Client: The target is a glutaredoxin-like protein from Mortierellaceae. The site is a patch of loops and adjoining helix, and the design facing it is a helical minibinder of 93 residues.

Target sequence: MSVLPRLTLFTKANCGLCTTAKEALTRVQAKVPFELDEIDIYATPENVNYQKYMFDVPVVEMNGRVAMMHRVDQSKLIEILQSEQFKDIPLGQHNHEASK

Starting binder: GIINKKGRKFLKEFRRIMRKNESKELDEIISLYENAETELDLDYASHLILHAAVENIKSRKTLKLVFDLLIDALEDFPEIRAMVETDKKVLFQ

Computed backbone of the complex, before any changes:
Amino acid sequence: MSVLPRLTLFTKANCGLCTTAKEALTRVQAKVPFELDEIDIYATPENVNYQKYMFDVPVVEMNGRVAMMHRVDQSKLIEILQSEQFKDIPLGQHNHEASK
Amino acid sequence: GIINKKGRKFLKEFRRIMRKNESKELDEIISLYENAETELDLDYASHLILHAAVENIKSRKTLKLVFDLLIDALEDFPEIRAMVETDKKVLFQ
């Protein structure tokens, strides 16, 4: 079984941008499969490092790296996710971009 | 835009406070707040203003003043105001 890409959405309470971002991620998820974890930067004590995102939320991480912040660009996220899916295909035909 | 008189006063005070940190990026952030057309625009601009303030203002007293002025300016936007109040509580506890 292929492991789905895993995205983490960092949010905080009373964050309108965060609500909009989650809605955008849900729309992308309907088109391109991925797993989603949501972390409230203030609600969990083990989040001490995530409070660094206090003014950056919503933040979308993939593979331990920030993919985007503040707003979710659905077209760009689909492009990123589709690039990651092709990396899981061990054929000799890909090799081109992998830009980040 | 959608900002009120307190919002315009806040931006004037914020420019004065940040005068030693003038930059093209700061002007763009202030313009985003000033020209916000939706609550989401204002939410975004508020995040950027606070981020710039935290990165550039070394005086804790002055930084707290920026939070207080912005909270006052956001009287018509209770969700954004509540968010900034929580950020302030966490940062200055």

Consultant: All the structures and binding outcomes we discuss are computed, not measured. The binder meets the site mainly through helices 3 and 5. Each variant is compared with the parent sequence, meaning the best design up to that point.

Client: What does p.Phe67Tyr do in binder helix 4?

Consultant: It is predicted to diminish binding. Either ring only grazes target Phe55, but elsewhere binder Met83 loses contact with target Cys15, and binder Asp87 with target Phe55. The added hydroxyl may unsettle nearby packing, although the contacts at position 67 do not explain the result.

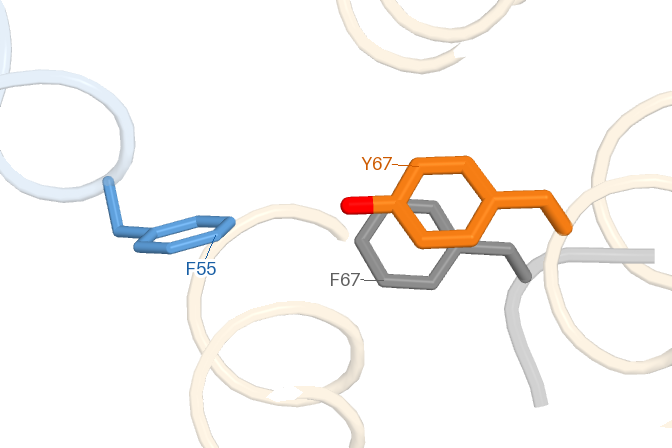
Binder p.Phe67Tyr beside target Phe55, with the old side chain in gray, the new one in orange and the target in blue. These views use one predicted model apiece and draw its polar contacts as dashes; some don't hold up in repeat predictions, and the text doesn't count them.

Client: And p.Asp87Asn, in helix 5?

Consultant: This variant is expected to be a much weaker binder. Binder Asp87 forms a salt bridge with target Lys12, hydrogen-bonds to target Tyr42, and rests against the target's Met54 and Phe55. The variant cannot be placed reliably on the target, so its contacts are unknown. Asparagine is similar in size but neutral, which suggests that the negative charge matters.

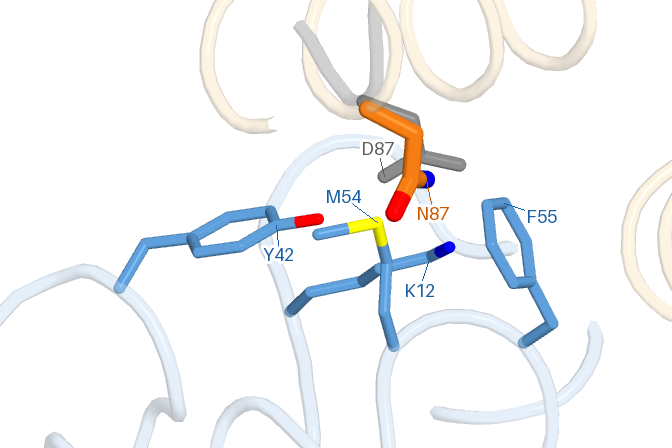
Binder p.Asp87Asn, superimposed near target Lys12, Tyr42, Met54 and Phe55.

Client: How does p.Tyr44Asp fare in helix 3?

Consultant: A weaker binder is expected. Binder Tyr44 lies against target Leu17 and His70. Aspartate still touches Leu17 and gains a salt bridge with target Arg71, but no longer reaches His70. The new charge pair apparently does not repay the loss of the broad aromatic surface.

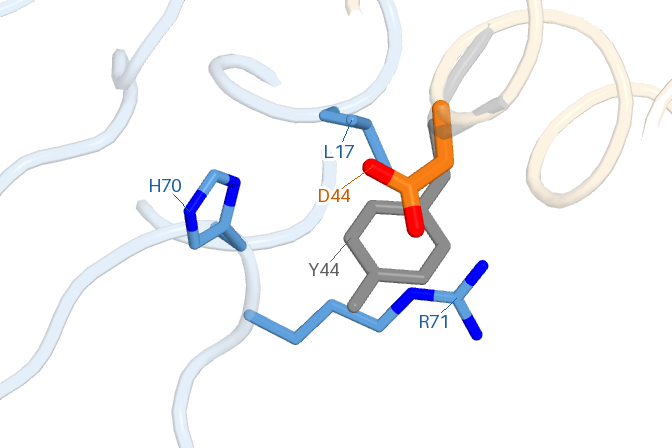
Binder p.Tyr44Asp with target Leu17, His70 and Arg71.

Client: What about p.Leu50Val, further along that helix?

Consultant: The replacement is predicted to diminish binding sharply. Both side chains touch target Phe55, but the surroundings change. Binder His47 leaves target Lys12 and Phe55 for Leu17, and binder Leu40 loses target Gly16. Valine is shorter, branches close to the backbone and is less suited to helices, so it may alter how this helix sits.

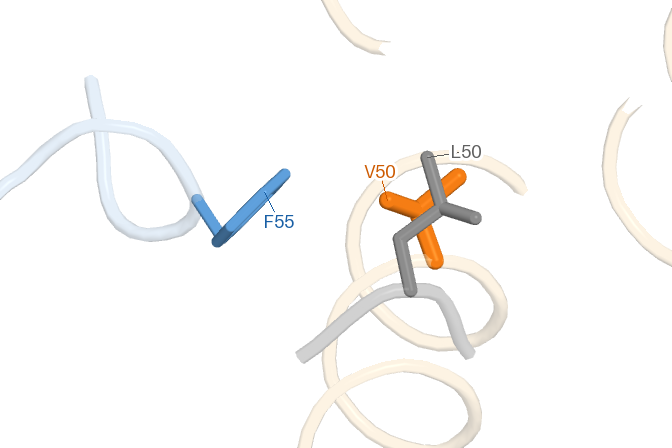
Binder p.Leu50Val next to target Phe55.

Client: What happens with p.Asp87Glu in helix 5?

Consultant: It is expected to be a far weaker binder. No dependable bound arrangement emerges, so we cannot say whether the links to target Lys12 and Tyr42 survive. Glutamate keeps the charge and adds a methylene group. Taken with the asparagine result, this suggests that the position needs both negative charge and short reach.

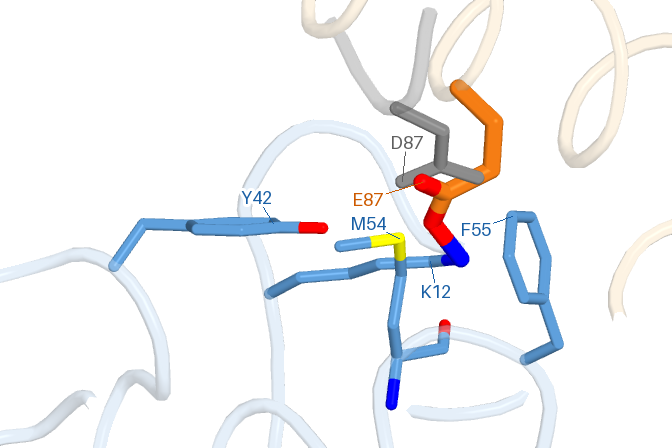
Binder p.Asp87Glu with target Lys12, Tyr42, Met54 and Phe55.

Client: And p.Met83Asp, one turn earlier?

Consultant: Binding is predicted to diminish greatly. Binder Met83 fits against target Lys12, Asn14 and Cys15. Aspartate still touches Lys12 and Asn14, adding a salt bridge to the lysine, but loses Cys15. Binder Leu91 picks up target Met54, while the binder's Asp43 loses its hydrogen bond to the target's Gly16 backbone, and its Tyr44 and His47 part from target Leu17 and Lys12, respectively. A flexible, nonpolar side chain probably suits this spot better than a charge that must shed water.

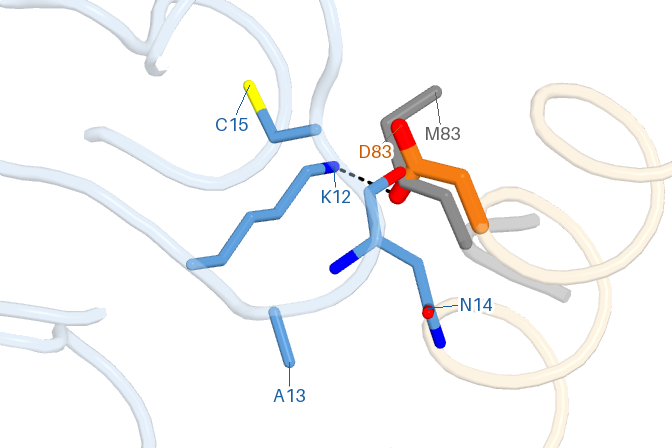
Binder p.Met83Asp beside target Lys12, Ala13, Asn14 and Cys15.

Client: What does p.His51Lys do in helix 3?

Consultant: It is predicted to boost binding, and this variant replaces the starting design as the parent sequence. Binder His51 leans on target Phe55. Lysine preserves that contact and adds a salt bridge with target Asp56. The likely advantage is that its hydrocarbon stem can lie along the ring while its charged tip reaches the neighboring acid.

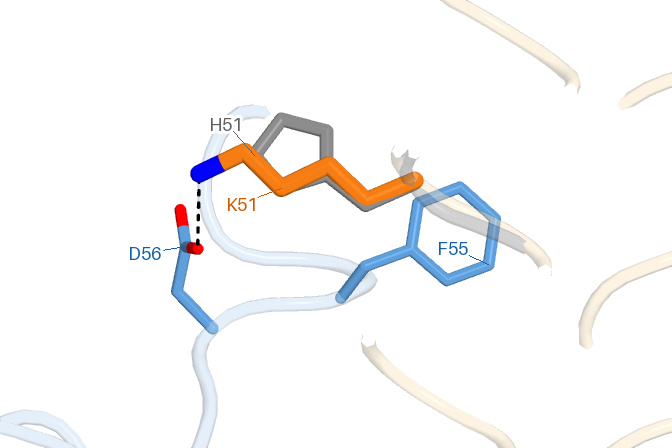
Binder p.His51Lys, superimposed near target Phe55 and Asp56.

Client: How about p.His47Tyr, in the same helix?

Consultant: That variant is expected to be a much weaker binder. In the parent sequence, binder His47 hydrogen-bonds to target Lys12 and touches both it and target Phe55. Tyrosine stays against Lys12 and reaches target Leu17 and Val57, but gives up the hydrogen bond and the Phe55 contact. The larger ring seems unable to occupy histidine's place.

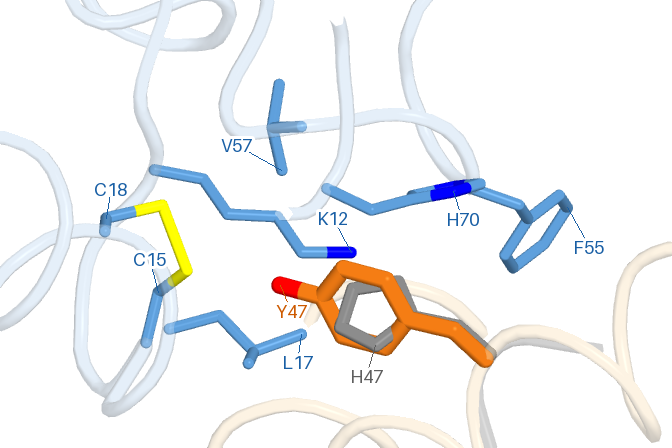
Binder p.His47Tyr among target residues including Lys12, Leu17, Phe55 and Val57.

Client: And p.Asp43Glu, also in helix 3?

Consultant: A stronger binder is expected, so Glu43 joins Lys51 in the parent sequence. Binder Asp43 hydrogen-bonds to the backbone of target Gly16 and touches target Leu17. Glutamate bonds to the backbone of both and nestles against target Cys15, Gly16 and Leu17. Its extra length probably brings the carboxylate into better reach of the backbone NH groups. That appears to outweigh lost packing between binder His47 and target Lys12, and between binder Glu79 and target Asn14.

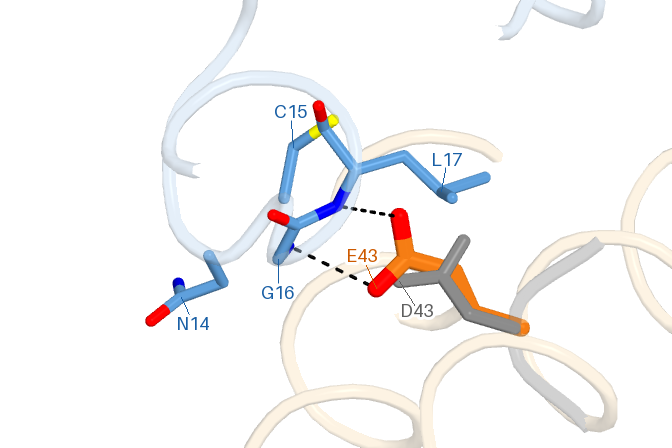
Binder p.Asp43Glu with target Asn14, Cys15, Gly16 and Leu17.

Client: What is the outcome of p.Asp87Tyr in helix 5?

Consultant: It is predicted to diminish binding severely. Tyrosine puts a bulky, neutral ring where aspartate pairs with target Lys12 and bonds to target Tyr42. The variant's placement is too uncertain to describe new contacts, but the result again fits a need for a small acid.

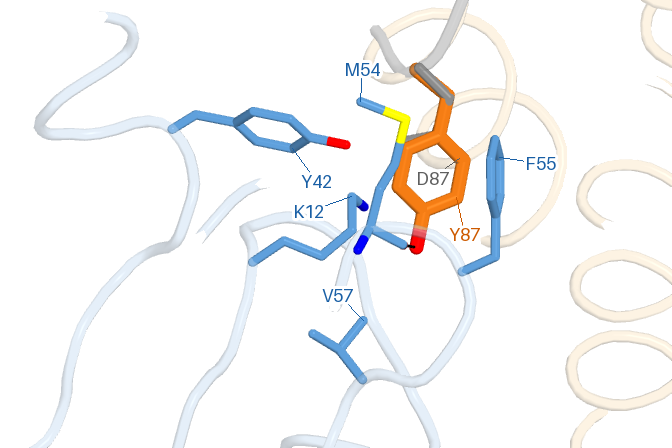
Binder p.Asp87Tyr near target Lys12, Tyr42, Met54, Phe55 and Val57.

Client: And p.Val54Tyr, in helix 3?

Consultant: Predicted binding is about the same, and the parent sequence keeps valine. Either residue touches target Phe55, and the variant adds a contact between binder Leu91 and target Met54. There seems to be room for a ring here, with no evident reward.

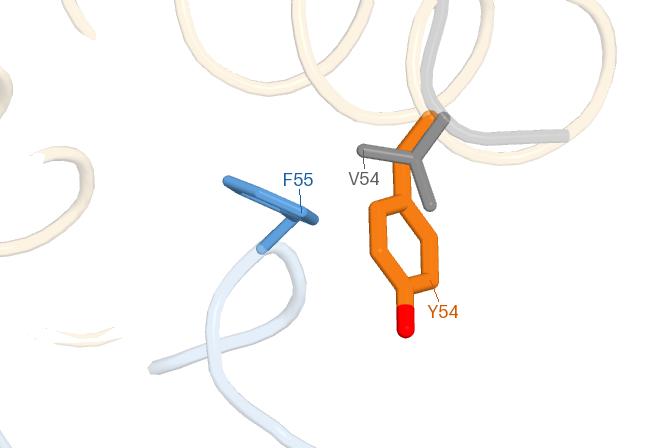
Binder p.Val54Tyr beside target Phe55.

Client: What follows from p.Glu43Arg in that helix?

Consultant: The variant is expected to be a far weaker binder. Arginine still touches target Leu17 and finds the backbone of target Val57, but loses glutamate's hydrogen bonds to the Gly16 and Leu17 backbone and its packing against Cys15 and Gly16. The salt bridge from binder Asp41 to target Arg71 also goes, as do the contacts of binder Leu40 with target Gly16 and binder Phe67 with target Phe55. New hydrogen bonds, from binder His47 to the target's Phe55 backbone and binder Thr86 to target Asn14, evidently do not compensate. Backbone NH groups need an acceptor, and arginine's side chain is a donor, which may explain the loss.

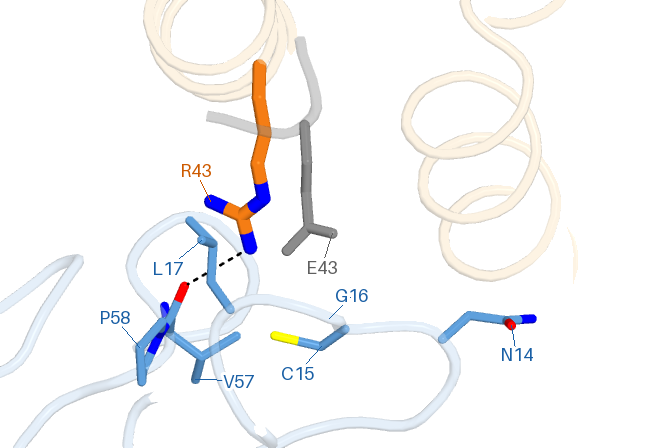
Binder p.Glu43Arg with target residues including Cys15, Gly16, Leu17 and Val57.

Client: How does p.Lys51Phe compare, two turns along?

Consultant: It is expected to bind about equally well, and lysine stays. Phenylalanine retains the contact with target Phe55 but cannot form the salt bridge to target Asp56. Packing between the rings may make up the difference, so the charge pair does not look indispensable.

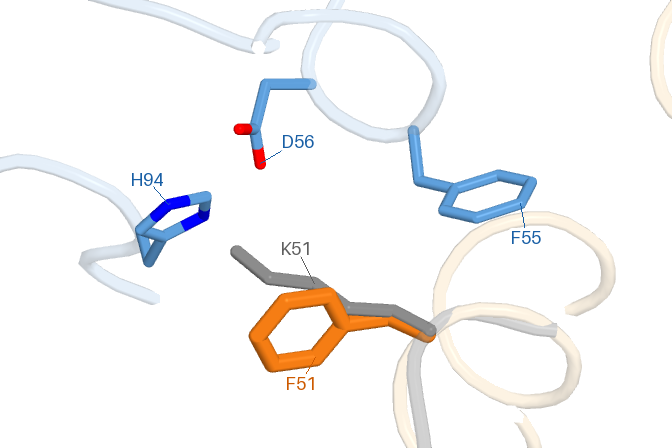
Binder p.Lys51Phe near target Phe55, Asp56 and His94.

Client: What about p.Val90Tyr in helix 5?

Consultant: The replacement leaves predicted binding essentially unchanged and is not carried forward. Binder Val90 touches target Tyr42 and Met54, whereas tyrosine touches target Tyr42 and Pro45. This looks like an even exchange of nonpolar surfaces.

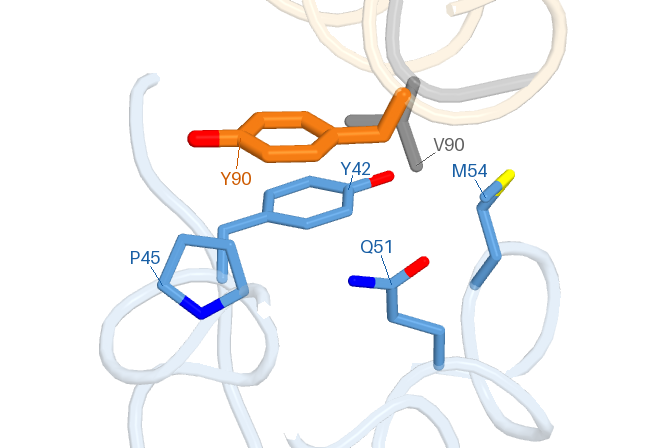
Binder p.Val90Tyr with target Tyr42, Pro45, Gln51 and Met54.

Client: And p.Leu50Ile, in helix 3?

Consultant: Binding is predicted to diminish. Isoleucine meets target Phe55 as leucine does, and binder His47 regains packing against target Lys12. However, the binder's Phe67, Met83 and Asp87 lose touch with target Phe55, Cys15 and Met54, respectively. Since leucine and isoleucine are isomers, shape is a likelier cause than size.

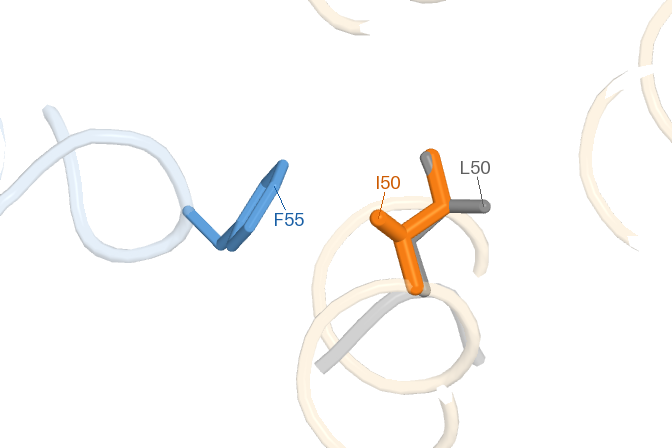
Binder p.Leu50Ile beside target Phe55.

Client: What does p.Leu50Thr do at that position?

Consultant: It is expected to give a weaker binder, so leucine stays. The smaller, more polar threonine also touches target Phe55. Binder His47 gains packing with target Lys12 and Val57, and binder Leu91 with target Met54, while binder Met83 loses target Cys15. These contacts do not clearly explain the decline. Threonine, valine and isoleucine all branch at the beta carbon, which may fit this helical position poorly.

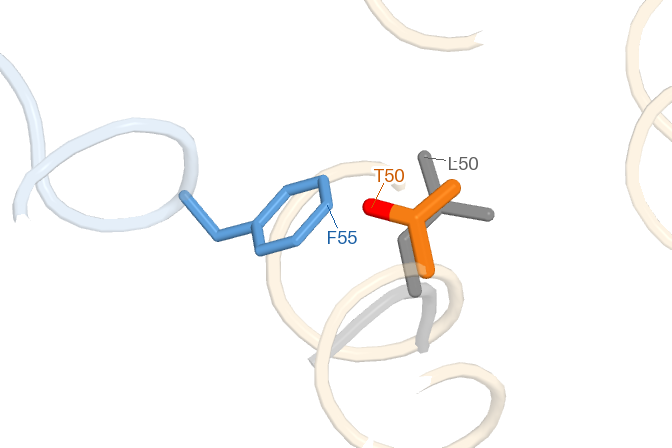
Binder p.Leu50Thr next to target Phe55.

Client: Which design comes out best overall?

Consultant: The one carrying p.Asp43Glu + p.His51Lys. It is expected to be a much stronger binder than the starting design, and its interface is predicted with confidence.

Its sequence: GIINKKGRKFLKEFRRIMRKNESKELDEIISLYENAETELDLEYASHLILKAAVENIKSRKTLKLVFDLLIDALEDFPEIRAMVETDKKVLFQ

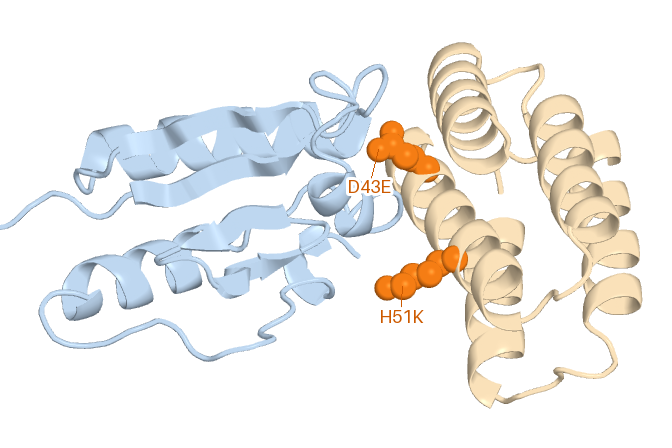
The whole complex, with the target in pale blue, the binder in pale orange and the side chains of p.Asp43Glu + p.His51Lys as orange spheres.

Client: So what does this target want from a binder?

Consultant: The predictions favor acids of the appropriate length: glutamate at binder position 43 for the backbone of target Gly16 and Leu17, and aspartate at 87 for target Lys12 and Tyr42. Around target Phe55, they favor binder His47, Leu50 and either phenylalanine at 51 or lysine, which also reaches target Asp56. Binder Tyr44 and Met83 supply packing against target His70 and Cys15, respectively, while binder positions 54 and 90 accept valine or tyrosine.

The predictions argue against asparagine, glutamate or tyrosine at binder position 87, arginine at 43, tyrosine at 47 or 67, and beta-branched residues at 50. They also disfavor trading the packing at 44 or 83 for aspartate, even when that creates a salt bridge.